# Minibinder variants against a HicB-like antitoxin

The target was a HicB-like antitoxin of toxin-antitoxin system domain-containing protein.

Target sequence: MLYPIILEQVSDGYVVAVPDIDGCYSAGDTLQEAYNNVKQAIESHLELVVKDGGEIPQPTSIENHRNDPDLAEHHVFFGIVDVDLSHLMGKTEKINVTLPSHLIKRIDAYVSQHVEYKSRSGFLAKVAADRIFSV

Starting binder, the initial reference: MPPPSSGFILVYIPPKSLKELEENHEVMREMVKESNLSPSMKEALLRILERRYRRESPILRAQ

Predicted structure:
């Protein structure tokens, strides 16, 4: 799930807010550090929301935030953070499933080309979570 | 000045009431003020927190 982020450059680093998620902020001495920190903040926030059975905040268009006059008075950058919701489902359990053999082969081939999924199980978890928590 | 491995991170659960919003706002402001962040970063975060608070309190009153 892709969340827009707003990074503000100050004299000695960056601060970050997530316009669609209240309570997620970060800072860092470099752009990369501030970006990585906000990614962790988003993941932690969504973990708490999922544990509470709450609704995951839906990302909005960055265009809703670009014309804010307060942002025009500051050195701001806009970014996007991809959040893996499958990681937020708690501890794993081993289950047995039956899938068509050709689908299994296609999943394994796809995972080998897309390292972000790491494994067959990782792919299935990511896709299922994205479908279930995408509103 | 940032923490060794992850920098500054502030995470709070979305408030379900105006009282929770006000409590979270106060705690978040104190965490920023007491952090090891530079004055420039503290000023920016405090401004961002205040703007967010002013936007959220009318919404929770309507609930």
């Amino acid at each position: 799930m892709l969340y827009p982020i707003i990074l503000e450059q100050v004299s000695d680093g960056y601060v970050v807010a997530v316009p669609d998620i209240d309570g997620c902020y970060s800072a860092g001495d470099t752009l990369q550090e501030a970006y990585n920190n906000v990614k962790q903040a988003i993941e932690s926030h969504l973990e708490l929301v999922v544990k509470d059975g709450g609704e995951i905040p839906q990302p909005t268009s960055i265009e809703n935030h670009r014309n804010d006059p307060d942002l025009a008075e500051h050195h701001v950058f806009f970014g996007i953070v991809d959040v893996d919701l499958s990681h937020l489902m708690g501890k794993t359990e081993k289950i047995n499933v039956t899938l068509p053999s050709h689908l299994i082969k296609r999943i394994d081939a796809y995972v080998s080309q897309h390292v972000e999924y790491k494994s067959r199980s990782g792919f299935l978890a990511k896709v299922a979570a994205d479908r279930i928590f995408s509103v | 000045m940032p923490p060794p491995s992850s920098g500054f991170i502030l995470v709070y659960i979305p408030p379900k009431s105006l009282k929770e919003l006000e409590e979270n706002h106060e705690v978040m402001r104190e965490m920023v003020k007491e952090s090891n962040l530079s004055p420039s970063m503290k000023e920016a975060l405090l401004r961002i927190l205040e703007r967010r608070y002013r936007r959220e309190s009318p919404i929770l009153r309507a609930q």

All structures and shifts in binding were predicted by computation, and none was confirmed by measurement.

## The strand and second helix

In the L10V/L45Q/R47S/R52M mutant, predicted recognition of the target was far poorer than in the reference. Binder L10 had paired its backbone with target Y25, and L45 had rested on target V15. Binder R47 and R52 had formed salt bridges with target E8 and D22, respectively. The mutant could not be placed reliably, so the loss of charge and hydrophobic surface was only a plausible cause.

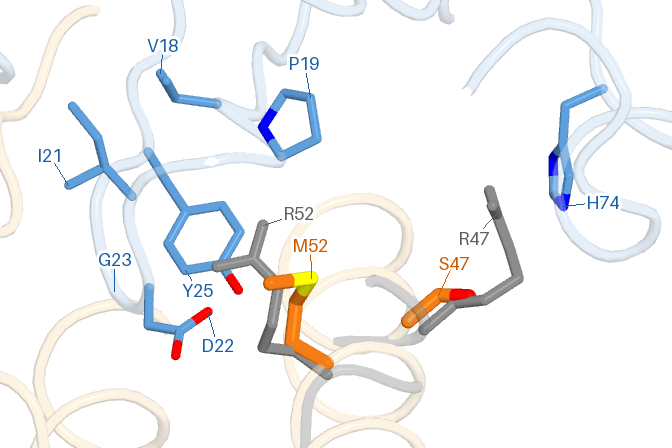
R52M and R47S near target D22, Y25 and H74, with old side chains gray, new ones orange and target residues blue. In every panel, a dashed line is a polar contact in that particular model; only those that persist from model to model count as bonds in the text.

The model suggested that I9V with R47K left affinity lower than before. Binder I9, on the strand, had lain against target N37, Q40 and A41, while R47, on the second helix, had reached target E8 and H74. Both changes were conservative, but no dependable complex emerged to explain the decline.

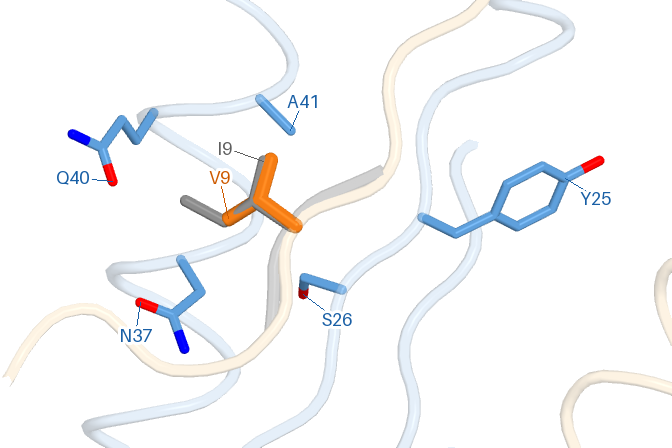
I9V beside target N37, Q40 and A41.

With P2D and I9N in place, the target was predicted to be engaged about as well as by the reference. Binder position 2 made no lasting contact in either form. N9 retained only target A41, and binder F8 lost side-chain packing, while R55 gained a salt bridge to target D68. Position 9 apparently tolerated a polar residue. Neither change was kept.

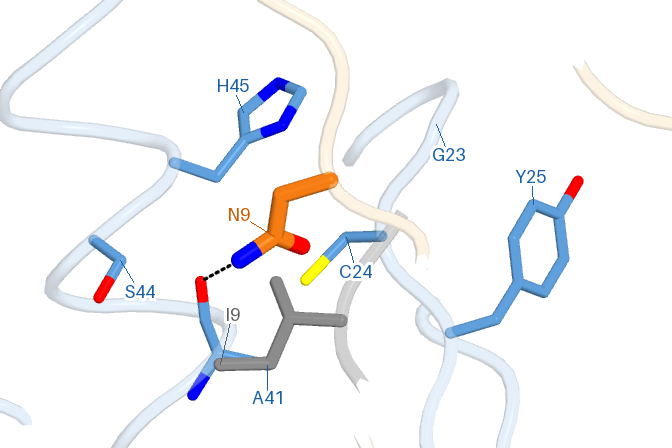
I9N near target A41, S44 and H45, with the old binder overlaid on the new pose.

## The loops and adjoining helices

In the I13H/S38N mutant, computed recognition roughly equalled that of the reference. Like the isoleucine before it, H13 in the loop after the strand only grazed target H45, L48 and D52. N38 replaced a hydrogen bond to target D12 with simple packing, and the backbone of binder G7 gained a bond to target E33. These differences may have cancelled, and the reference was retained.

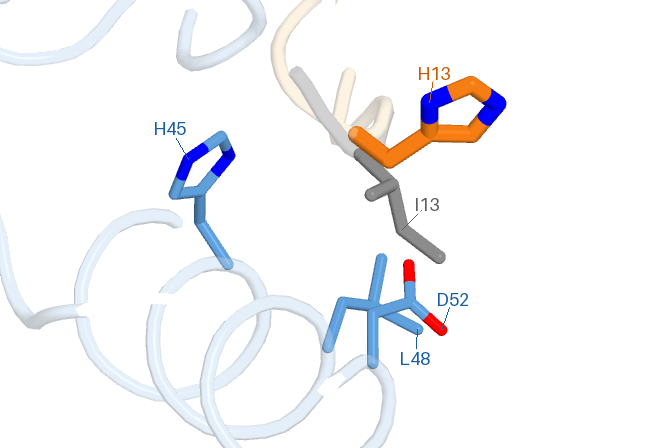
I13H beside target H45, L48 and D52.

The model suggested that I13L with N24Q left affinity much higher than before. Binder L13 settled against target L48, V49 and D52, although F8, P14 and M41 each lost some packing. Q24, on the first helix, stayed clear of the target, as N24 had. Leucine branches farther from the backbone than isoleucine and probably fitted this largely hydrophobic patch better, though it was not tested alone. This mutant became the reference.

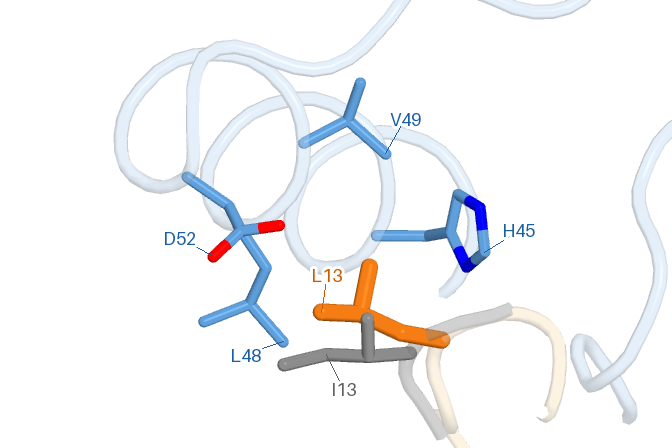
I13L beside target L48, V49 and D52.

With I9Q, A44V, I48L and E56L in place, the target was predicted to be engaged better than by the reference. On the second helix, V44 added target E8 to the existing V15 contact, and L48 remained on target Y25. L56 removed a negative charge near target D22, presumably easing repulsion. Q9 kept target A41 but not N37. Elsewhere, binder K16 gained a salt bridge to target D52, L45 reached target Y25, and S40 lost its hydrogen bond to target S11. No single change could be credited, and all were carried forward.

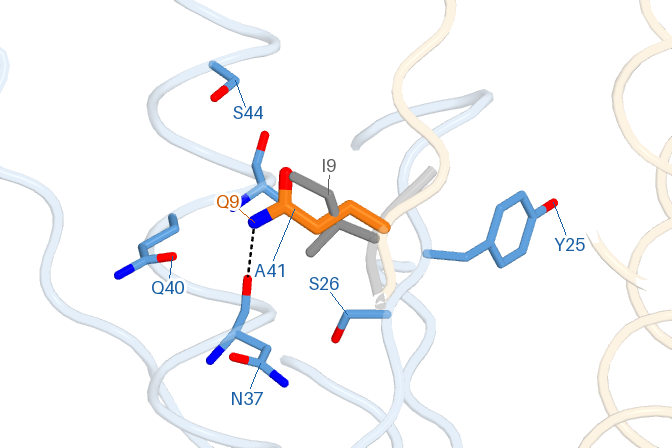
I9Q among target N37, Q40, A41 and S44.

In the Y12H/S40M mutant, predicted recognition was far poorer than in the reference. Binder H12 preserved the backbone hydrogen bonds to target G23 and H45, and M40, on the second helix, extended the contact with target V10 to S11. These contacts did not account for the drop.

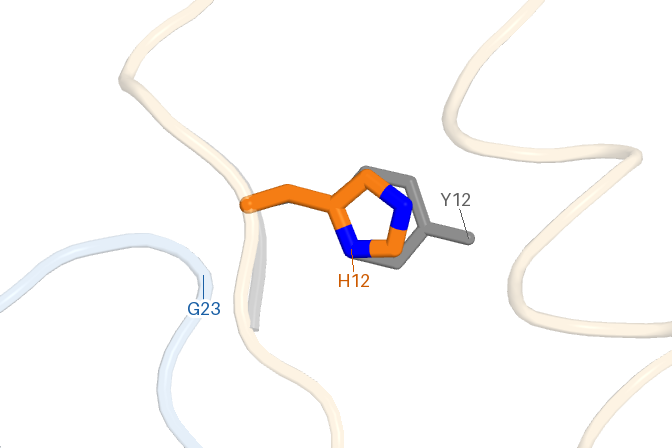
Y12H beside target G23.

The model suggested that P15S with S40Q left affinity lower than before. Binder loop position 15 skimmed target D22 either way. Q40 stayed on target V10 and hydrogen-bonded to S11, and the backbone of binder S6 bonded to target N37. The added bonds left the decline unexplained, although losing proline may have loosened the loop, or position 40 may have preferred a small residue.

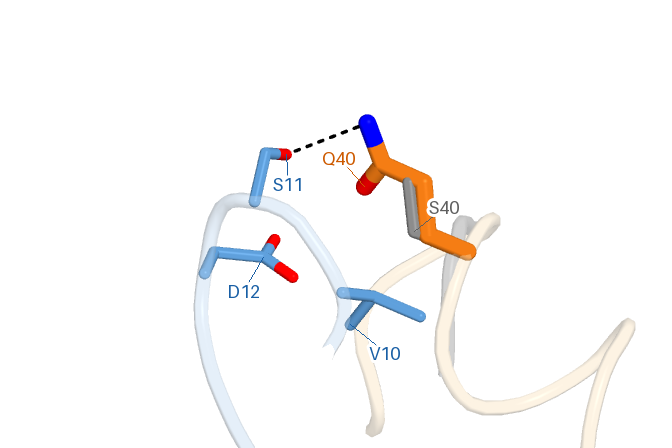
S40Q beside target V10, S11 and D12.

With L10V, L13W, V44K and L48A in place, the target was predicted to be engaged far worse than by the reference. Binder L10 and L48 had covered target Y25, V44 had met target E8 and V15, and L13 had occupied the target L48/V49 patch. No reliable pose was found. Thinner cover over Y25, a charge beside V15 and the bulk of tryptophan could each have contributed.

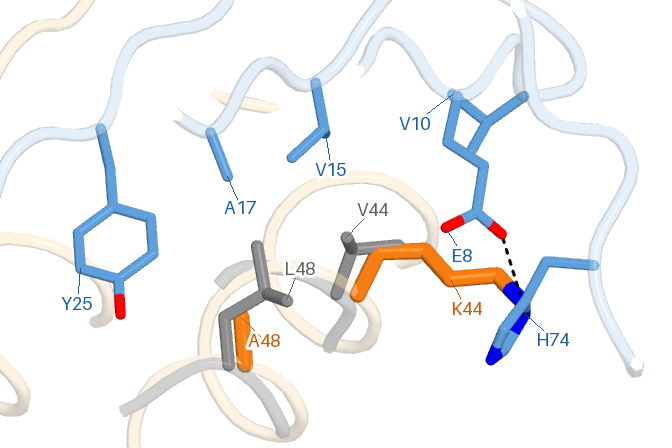
V44K and L48A facing target E8, V15 and Y25.

## The N-terminal loop and the face around target Y25

In the P4S/S5A mutant, computed recognition was improved over the reference. Neither binder position had held a stable contact before. S4 now brushed target D29, while A5 nestled against target A27 and G28 and formed backbone hydrogen bonds to D29 and N37. Binder F8 regained target S26 but lost its backbone pairing with A27. Removing proline may have freed the loop to lie down, with alanine small enough for a close approach. This mutant became the reference.

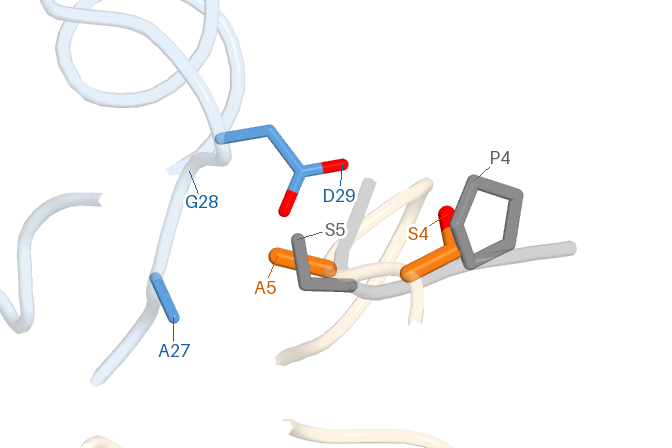
S5A and P4S beside target A27, G28 and D29.

The model suggested that F8I, L10P, L13F and L49K together left affinity much lower than before. Binder I8 and P10 no longer held target S26 and Y25, and proline lacks the amide hydrogen used in strand pairing. F13 missed target V49, K49 set a charged side chain against target Y25, and A5 lost most of its hold. Disruption of the strand was a likely contributor.

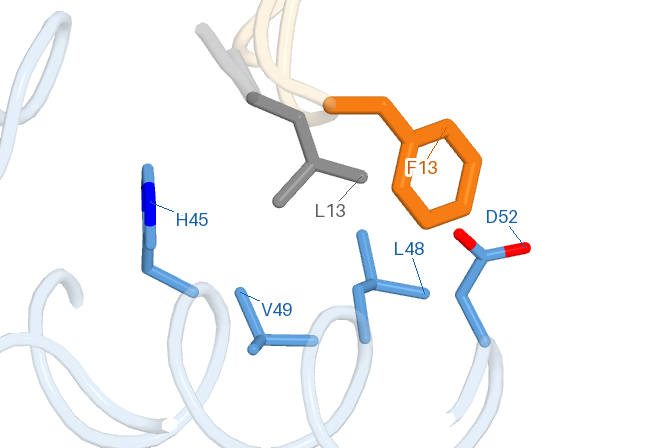
L13F beside target L48, V49 and D52.

With S4G, A5M, S38N and L48F in place, the target was predicted to be engaged far worse than by the reference. G4 and M5 only grazed target D29, so the anchoring seen with A5 was gone. N38 kept the hydrogen bond to target D12. F48 spread over target V15, A17 and Y25, but binder L45 lost Y25. Methionine may have lifted the loop, and phenylalanine may have crowded its neighbor.

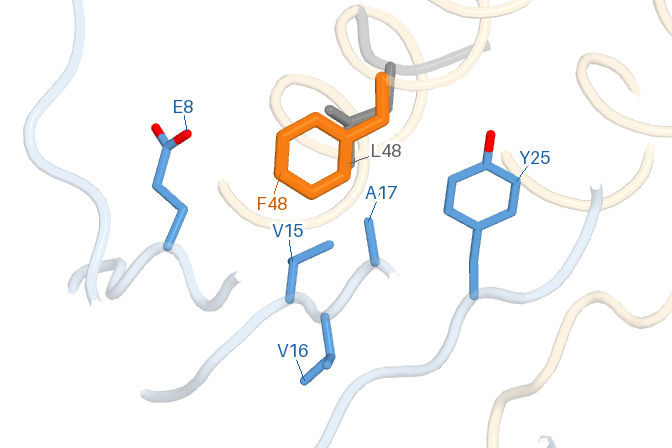
L48F facing target V15, A17 and Y25.

## The strand, N-terminal loop and basic helix face

In the V11Q/R55N mutant, predicted recognition was poorer than in the reference. Binder V11 had fitted against A41, S44 and H45 of a target helix, whereas Q11 met only H45. Neighboring binder Y12 lost its backbone hydrogen bond to that histidine. Uncharged N55 also gave up the salt bridge to target D22.

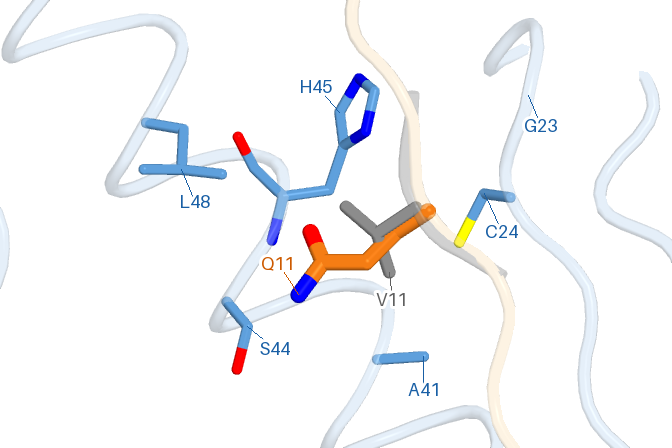
V11Q among target A41, S44 and H45.

The model suggested that V11H with R55G left affinity lower than before. H11 touched target C24, S44 and H45 but not A41, and binder Y12 again lost its bond to H45. G55 had no side chain to offer target D22. Larger polar residues at position 11 seemed to disturb the fit, but their effect could not be separated from the loss of R55.

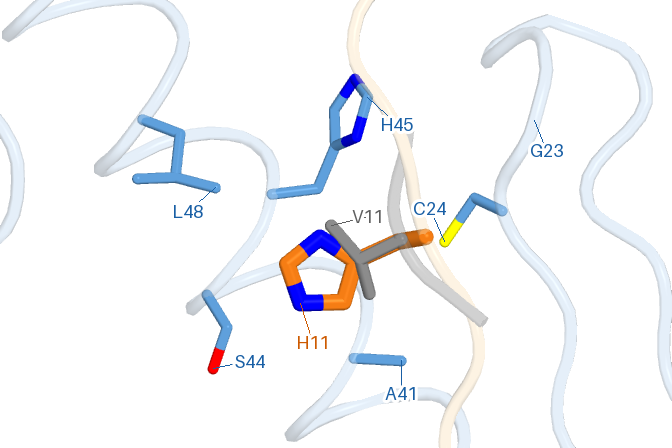
V11H among target C24, S44 and H45.

With A5E, L45A, R47K and R55K in place, the target was predicted to be engaged worse than by the reference. E5 lost the loop's contacts, perhaps through its size or repulsion from target D29. A45 left target Y25 and scarcely reached V15. K47 preserved the bonds to target E8 and H74, but K55 did not bridge to target D22, and binder R51 lost target D68. Keeping a positive charge thus did not guarantee a salt bridge.

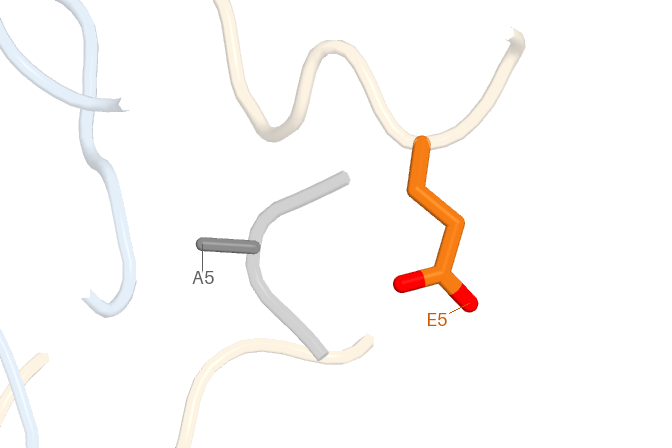
A5E, with the old binder overlaid on the new pose and no target residue close enough to be drawn.

In the A5W/R47E mutant, computed recognition was poorer than in the reference. W5 merely skimmed target G28, D29 and E33, without alanine's backbone bonds. E47 lost the salt bridge to target E8 and the hydrogen bond to H74, and binder R51 again lost target D68. Bulk in the loop and an acid facing an acidic surface probably outweighed new backbone bonds from binder F8 and Q9.

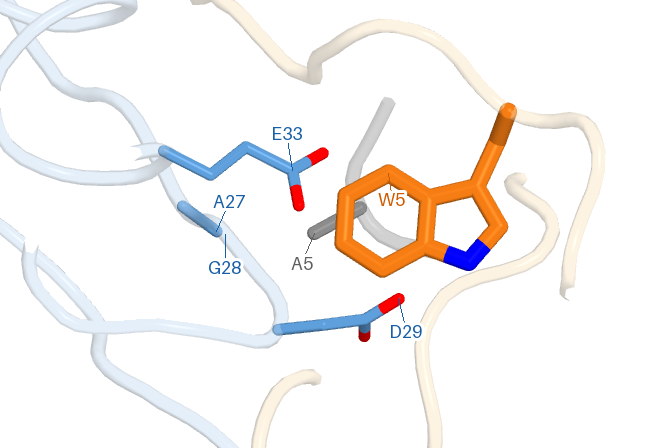
A5W near target G28, D29 and E33, with the old binder overlaid on the new pose.

## The complete interface

The best design carried P4S, S5A, I9Q, I13L, N24Q, A44V, I48L and E56L. It was predicted to bind far better than the starting binder, with a confidently modelled interface.

Final sequence: MPPSASGFQLVYLPPKSLKELEEQHEVMREMVKESNLSPSMKEVLLRLLERRYRRLSPILRAQ

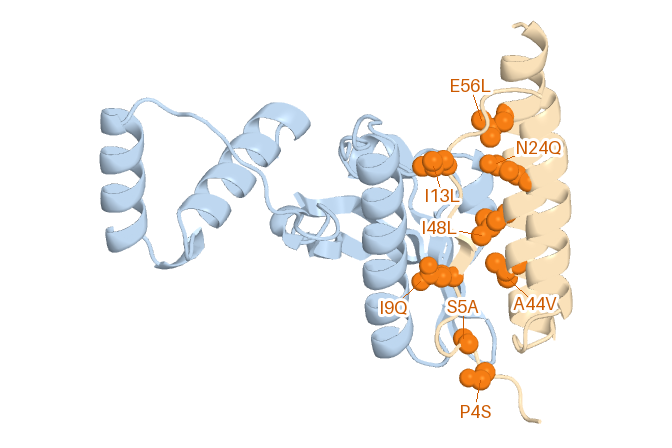
The final complex, with the target pale blue, the binder pale orange and side chains that differ from the start as orange spheres.

The predictions favored a binder strand whose backbone paired with target Y25 and G23 through L10 and Y12, with compact V11 against the target helix. On either side, they favored small A5 lying on target A27 and G28, and L13 on target L48 and V49. Binder position 9 accepted polar side chains.

Along the second helix, they favored hydrophobic M41, V44, L45, L48 and L49 over target V15 and Y25. Binder arginines answered the surrounding acids: R47 faced target E8, R51 faced D68 and D70, and R52 and R55 faced D22.

The predictions argued against proline in the strand, larger residues at binder positions 5, 11 and 40, thinner hydrophobic cover over target V15 and Y25, and acids or lost arginines opposite the target's acidic patches. Because every mutant combined changes, these preferences remained inferences, and extra contacts alone did not ensure better predicted binding.